Interviewer: The target is a DUF1330 domain-containing protein from Alphaproteobacteria, and the binder is a 93-residue minibinder.

Target sequence: MNMNIITSSFASAAFAFCLMIANPVMAEEEPTPTYLLANLSVTDFDAYSRDYANLLGPLLTKAGAEILVVSPNVKTLEGDYAPNLTIVVKFPSASAADAYFGSSEYGALRPARQANTVGAASTLVLAPQFVYPAE

Starting binder sequence: SEEERRRRAQRQKSRIKKRAVQRLIKELEALGEESSDEEAEELLQEVFQEFEEESAGNPAFDPEEEKRFRRMLRAVVKYYQRKRRERRAARAQ

The predicted pose of the binder on its target:
């Protein structure tokens, strides 16, 4: 049995306890990350990339976004799946995602996405990160 | 050159796909709110046939891509039929 780990755990617990007592505001809940889940049906990858996707970088950086998936090679496990491009982007909060998609800069680029995808066979949705309920 | 031929084939593939989607949407809209599911299916089969003819012999297409594109076209039909039903339901209220 490693007693140094136990001692460190007690020290960490005491430190966390003091922080919560001394400053409850510091323990305030962080904003929940929010994810863009996009499944796009792209008809012209060159135009999609040139006129839309390649121009998003500065906007995503400003939003604090992290690109997690950009894949034309999604394996279908079940179902009749039409989209040929899957995208996952993590935003630090719902408000960050809303600001990004509601910005005039994004709005100026949206028509190029729409012109080079099949909207009826595509989805873009935002969903919050799963958080287990506290007991 | 070989690479130029591949690029031209890719551009033609994109053009063929866009035309098929645009035709399908335009003609679904022309069928109107009272069209039957059978009329929409007949239209879809016509678009499938034209796509097969236009894509034949183009090396930029492969069988899996053709299957996925057919699924895209069917998704367009399903989308339009659902939106029509939603509009009718909204008017009835």
């Amino acid at each position: 049995m490693n007693m140094n780990i136990i001692t460190s755990s007690f020290a960490s617990a005491a430190f966390a306890f003091c922080l919560m007592i001394a400053n409850p505001v510091m323990a305030e809940e962080e904003p929940t990350p929010t994810y863009l889940l996009a499944n796009l049906s792209v008809t012209d990858f060159d135009a999609y990339s040139r006129d839309y996707a390649n121009l998003l970088g500065p906007l995503l950086t400003k939003a604090g976004a992290e690109i997690l998936v950009v894949s034309p090679n999604v394996k279908t496990l079940e179902g009749d799946y039409a989209p040929n491009l899957t995208i996952v982007v993590k935003f630090p909060s719902a408000s960050a995602a809303d600001a990004y998609f509601g910005s005039s800069e994004y709005g100026a680029l949206r028509p190029a996405r729409q012109a080079n995808t099949v909207g009826a066979a595509s989805t873009l949705v935002l969903a919050p990160q799963f958080v287990y309920p506290a007991e | 050159s070989e690479e130029e031929r591949r690029r031209r084939a890719q551009r033609q593939k994109s053009r063929i796909k866009k035309r098929a989607v645009q035709r399908l949407i335009k003609e679904l809209e022309a069928l109107g709110e009272e069209s039957s599911d059978e009329e929409a299916e007949e239209l879809l089969q016509e678009v499938f046939q034209e796509f097969e003819e236009e894509s034949a012999g183009n090396p930029a297409f492969d069988p899996e891509e053709e299957k996925r594109f057919r699924r895209m076209l069917r998704a367009v039909v399903k989308y339009y039929q659902r939106k029509r039903r939603e509009r009718r339901a909204a008017r009835a209220q």

Where do they meet?

Designer: At a site made mostly of target loops. Binder helix 1 lies against target T43, D44, N116 and V118, while helix 3 covers target S41, D80, A82, N84, A120 and A121. Every structure and outcome here is computed, not measured. Each candidate is built on the best design so far, the reference, and compared with it.

Interviewer: Could K18P, in helix 1, cost the binder some of its grip?

Designer: Yes, the predicted grip loosens sharply. Binder K18 rests against target D44, forms a salt bridge with it and hydrogen-bonds to target N116. With proline, no reliable bound arrangement emerges. Proline lacks the charge and tends to break helices, and either could be responsible. The starting design remains the reference.

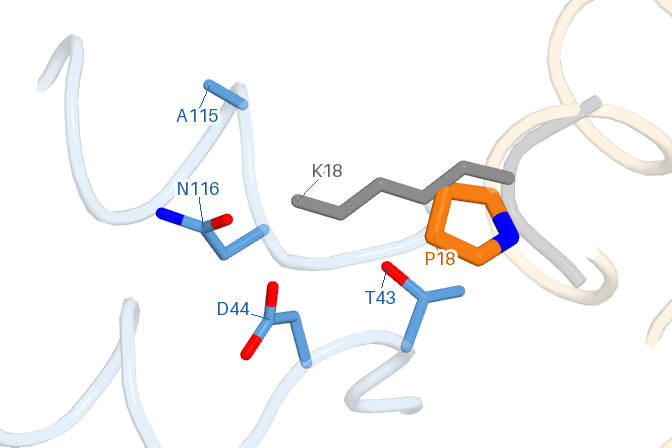
K18P laid onto the reference pose, with the old side chain gray, the new one orange and target residues, including D44 and N116, blue. Dashes in these pictures mark polar contacts in a single prediction; the description keeps to bonds found in a majority of the models.

Interviewer: Do S14K and K18H together leave affinity intact?

Designer: No, predicted affinity drops. In the reference, binder S14, a turn from K18, hydrogen-bonds to the backbone of target T43 and touches D44. The candidate's placement is uncertain. Histidine, shorter and mostly neutral, probably cannot maintain the K18 salt bridge, though either substitution could contribute. Neither is kept.

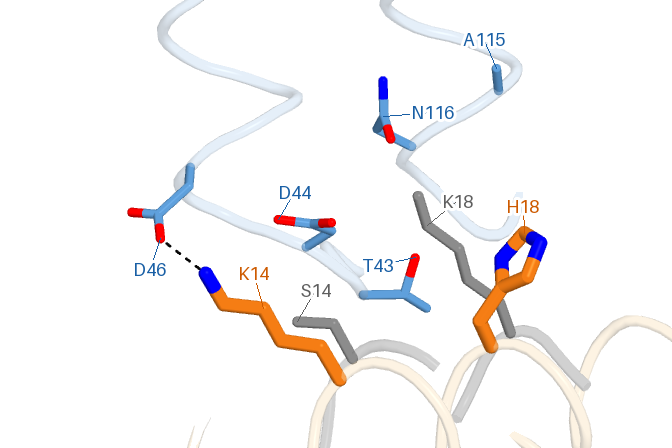
S14K and K18H beside target T43, D44 and N116.

Interviewer: Which direction does affinity move with A75P?

Designer: Steeply downward, in the prediction. Binder A75 sits in helix 3 against target A121, and the proline candidate has no dependable docking position. Proline lacks the backbone hydrogen a helix needs, so it may distort this binding face. Alanine stays.

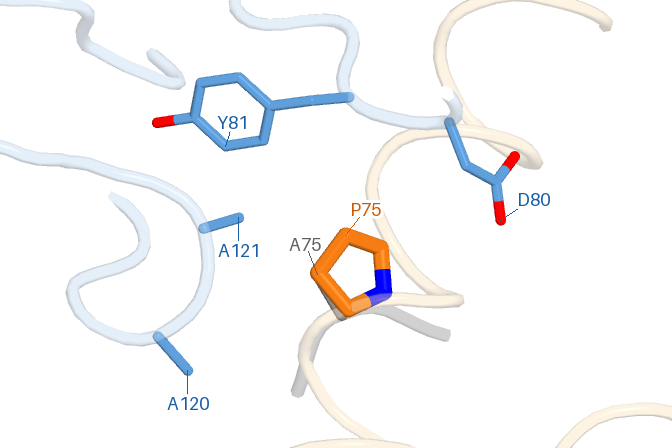
A75P with target D80, Y81, A120 and A121.

Interviewer: How does the candidate with K18Y and R71H fare against the reference?

Designer: It is predicted to fare far worse. Binder R71, in helix 3, lies against target D80 and A82 and pairs its charge with D80, as K18 does with target D44. The new complex is unresolved. Removing positive charge opposite both aspartates is a plausible cause, but the effects cannot be separated. Both are dropped.

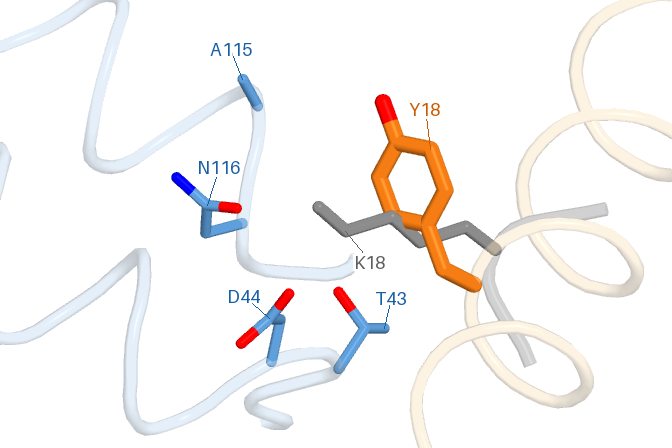
K18Y near target T43, D44 and N116.

Interviewer: Do R68P and A75S make this a better or a worse binder?

Designer: A much worse one, by prediction. Binder R68 only grazes target A82 and N84, while A75 meets target A121. No trustworthy pose shows what replaces these contacts. Proline could disrupt helix 3, and serine puts a polar group at a nonpolar contact, so either may matter. The reference stands.

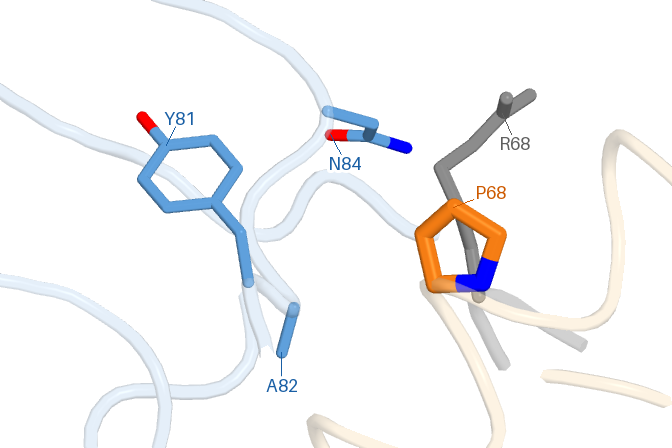
R68P overlaid on the reference pose, with target Y81, A82 and N84.

Interviewer: If a candidate with S14H and R68A were made, would it lose grip?

Designer: Yes, its grip is expected to loosen greatly. Histidine adds bulk where binder S14 meets target T43 and D44, and alanine shortens the side chain reaching toward target A82 and N84. The binder cannot be placed with confidence, leaving the cause open. Neither carries forward.

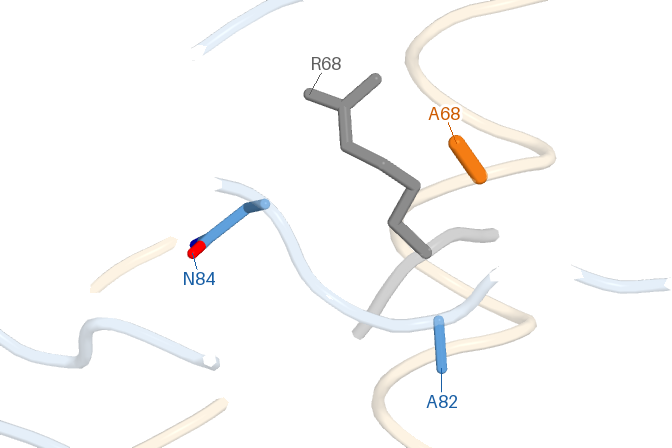
R68A with target A82 and N84.

Interviewer: Could S14Y with K18F cost the binder some grip?

Designer: Yes, the modelled grip loosens severely. Aromatic rings replace the side chains that bond to target T43, D44 and N116, and no convincing complex results. Phenylalanine cannot supply lysine's polar bonds, and tyrosine may crowd the target loop. Both are discarded.

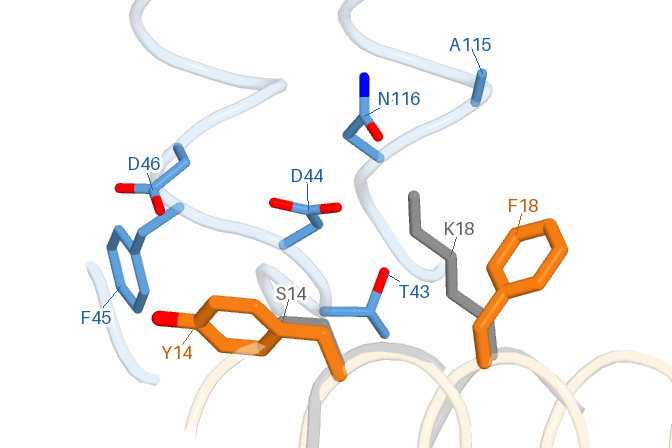
S14Y and K18F superimposed on the reference pose, beside target T43, D44 and N116.

Interviewer: Does R71W leave affinity intact?

Designer: No, computed affinity falls a long way. The arginine pairs with target D80 and leans on A82, whereas the tryptophan candidate finds no clear seat. Lost charge or a poorly fitting ring could explain it, both consistent with the earlier candidate containing R71H. Arginine stays.

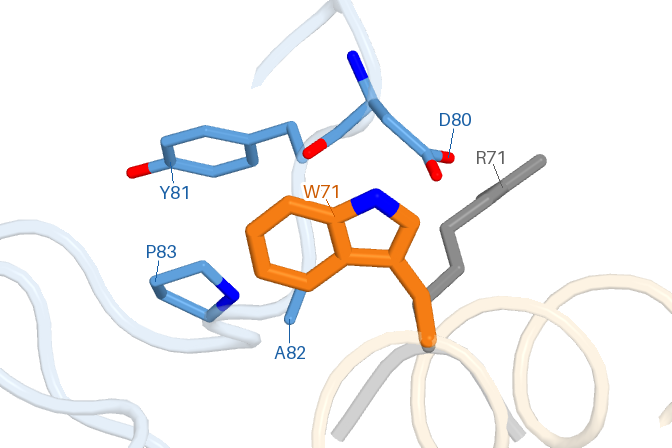
R71W laid onto the reference pose, with target D80, Y81, A82 and P83.

Interviewer: Which way does affinity move with V76S?

Designer: Far downward, as predicted. Binder V76, in helix 3, only brushes target V118 and A120, yet serine leaves the binding arrangement in doubt. Such light contacts hardly explain so large a loss. Valine may help exclude water or support the binder's own fold, and it is retained.

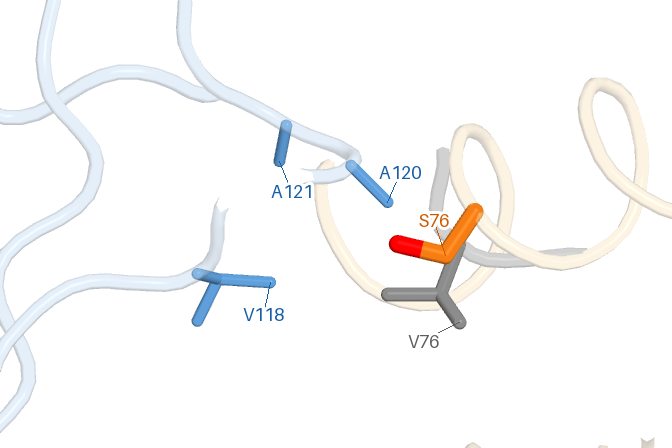
V76S overlaid on the reference pose, near target V118, A120 and A121.

Interviewer: How does K17N fare against the reference?

Designer: About equally, in the prediction. Binder K17, in helix 1, rests on target T43, and the shorter asparagine scarcely reaches it. That suggests neither this contact nor this charge contributes much. With no gain, the reference keeps K17.

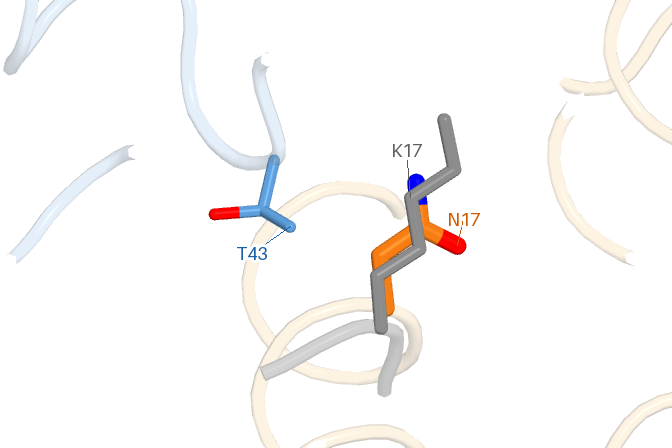
K17N beside target T43.

Interviewer: Does S14A make a better or a worse binder?

Designer: A better one, by prediction. Alanine gives up serine's hydrogen bond to the target T43 backbone but stays against D44. It favors helices and has no hydroxyl to strip of water, which may outweigh the lost bond. The earlier lysine, histidine and tyrosine results fit a preference for small size, though each came with another substitution. S14A joins the reference.

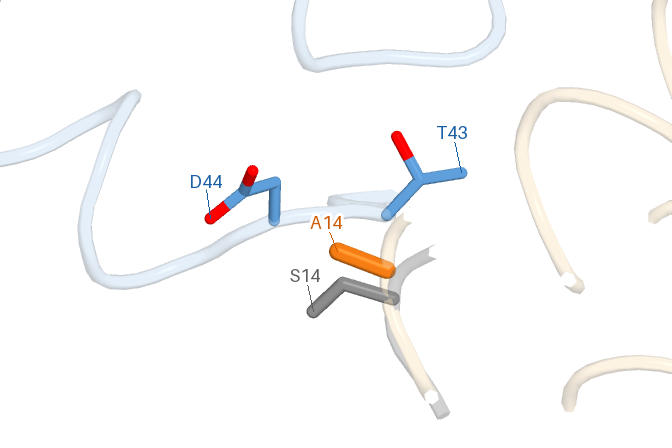
S14A with target T43 and D44.

Interviewer: If V76F were added, would the binder lose grip?

Designer: Yes, a great deal of its predicted grip. Valine lightly touches target V118 and A120, and with phenylalanine there is no credible pose. Since serine also does badly, the position seems to need a nonpolar side chain of modest size. Valine stays.

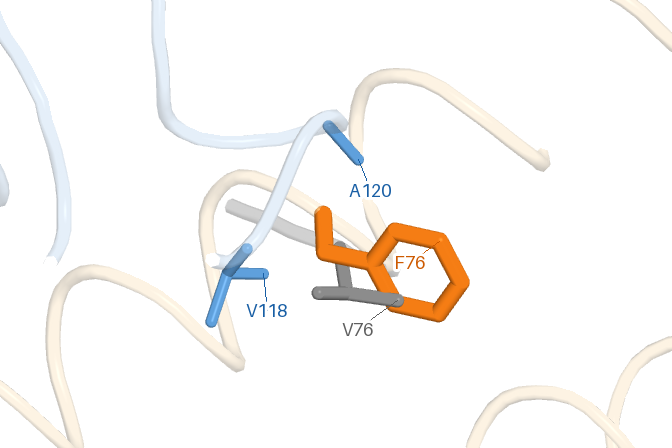
V76F superimposed on the reference pose, with target V118 and A120.

Interviewer: Could M72I cost the binder some grip?

Designer: No, the predicted grip tightens. Binder M72, in helix 3, contacts target S41, A82 and N84. Isoleucine keeps S41 and A82 but trades polar N84 for nonpolar V118, while binder R68 loses its packing against target A82. The branched hydrocarbon probably suits the patch between target A82 and V118. The reference now carries S14A and M72I.

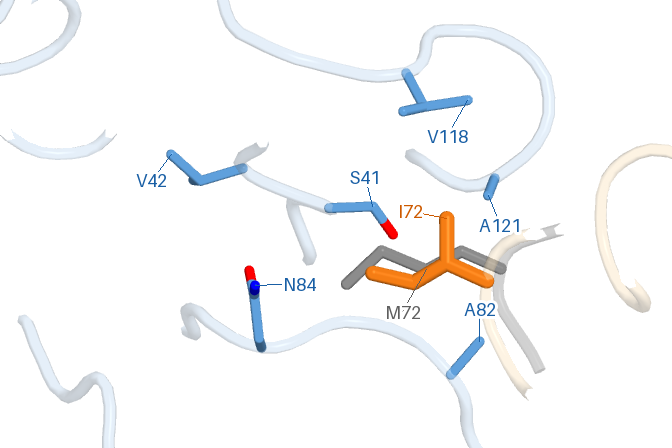
M72I among target S41, A82, N84 and V118.

Interviewer: Do Q10R and N58A leave affinity intact?

Designer: Predicted affinity actually increases. Binder Q10, in helix 1, hardly reaches target D46, whereas arginine forms a salt bridge with it. Binder position 58 lies in a loop and makes no lasting target contact before or after. Binder R68 also settles back against target A82. The new charge pair is a plausible explanation, but neither substitution is assessed alone. Both enter the reference.

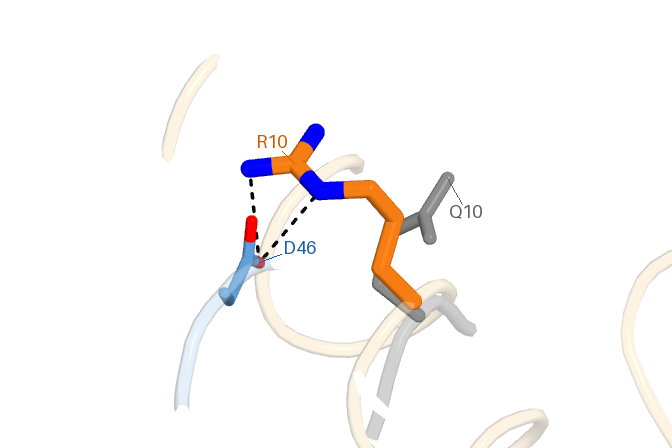
Q10R with target D46.

Interviewer: Which direction does affinity move with K18V?

Designer: Sharply downward, as computed. In this reference, binder K18 lies against target D44 and N116, with a salt bridge to the former and a hydrogen bond to the latter. Short, uncharged valine can form neither, and the binder's position becomes uncertain. Every candidate replacing this lysine loses ground, suggesting that its reach and charge matter. K18 stays.

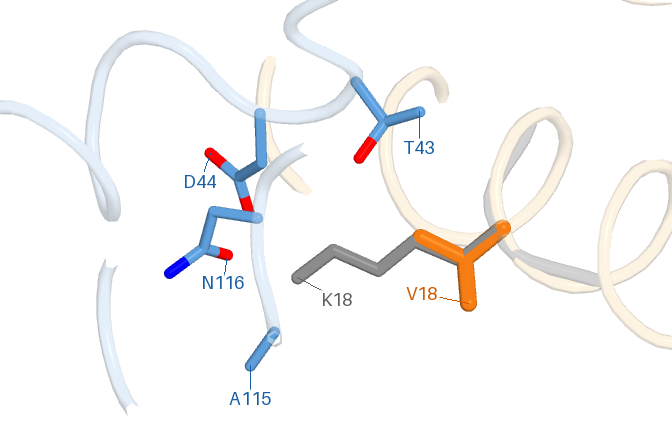
K18V laid onto the reference pose, near target D44 and N116.

Interviewer: How does R68F fare against the reference?

Designer: Far worse, in the prediction. By now, binder R68 hydrogen-bonds to the backbone of target Y81 and lies along A82 and N84. Phenylalanine touches target P83 and N84 but cannot make that bond. Binder R71 picks up a bond to the Y81 backbone while losing its contact with target A82. That rearrangement apparently fails to compensate, and R68 is kept.

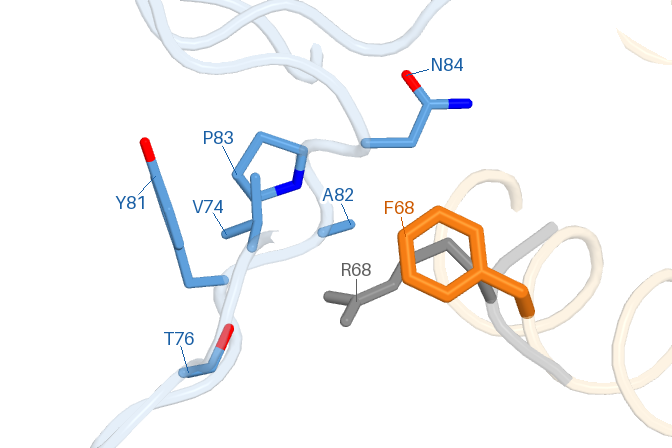
R68F with target Y81, A82, P83 and N84.

Interviewer: Does Y79I make a better or a worse binder?

Designer: A much worse one, as modelled. Binder Y79, in helix 3, sits against target A120, which isoleucine only skims. Binder R68 also loses its packing on target A82. The long, flat ring probably covers surface that a shorter, branched side chain cannot. Tyrosine stays.

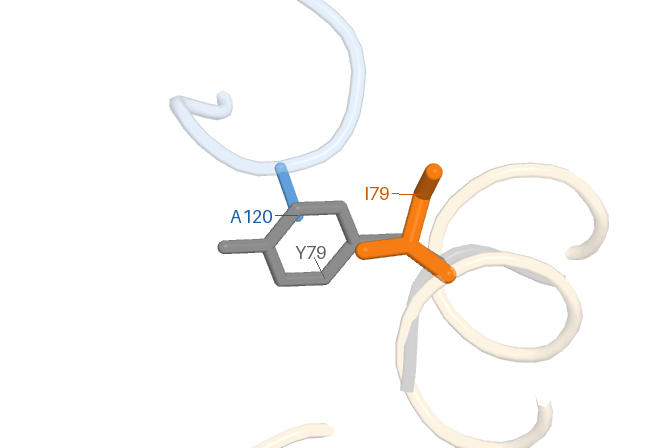
Y79I beside target A120.

Interviewer: Which design comes out best overall?

Designer: The one carrying Q10R, S14A, N58A and M72I. It is predicted to bind far better than the start, and its interface is modelled with confidence.

Final sequence: SEEERRRRARRQKARIKKRAVQRLIKELEALGEESSDEEAEELLQEVFQEFEEESAGAPAFDPEEEKRFRRILRAVVKYYQRKRRERRAARAQ

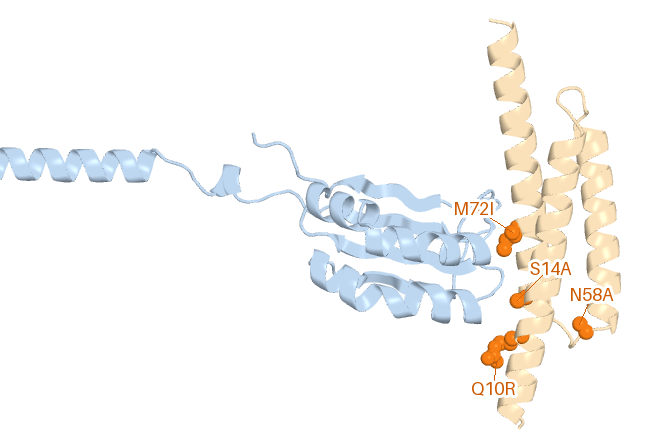
The whole final complex, with the target pale blue, the binder pale orange and the side chains changed by Q10R, S14A, N58A and M72I as orange spheres.

Interviewer: What does this target want from a binder?

Designer: The predictions favor long, positive side chains facing its aspartates, around a closely fitted nonpolar patch. On binder helix 1, that means K18 reaching target D44 and N116, and probably R10 pairing with target D46, although its gain is shared with N58A. Small alanine is favored at binder position 14, even at the price of a hydrogen bond. Binder V21 meets target V118 but is never varied, and position 17 tolerates asparagine.

On helix 3, they favor isoleucine at 72 against target S41, A82 and V118, with compact V76 and aromatic Y79 against target A120. Arginine is preferred at binder position 68, for the target Y81 backbone, and at 71. In the final design, however, R71 rests on target A82 and binder K78 makes the salt bridge to target D80, so that pairing may not be R71's whole role.

The predictions argue against proline in these helices, replacing K18, putting rings at 68 or 71, making 76 polar or bulky, and trading the ring at 79 for a shorter branched chain. Large side chains at 14 also look unfavorable, though that evidence comes only from paired substitutions.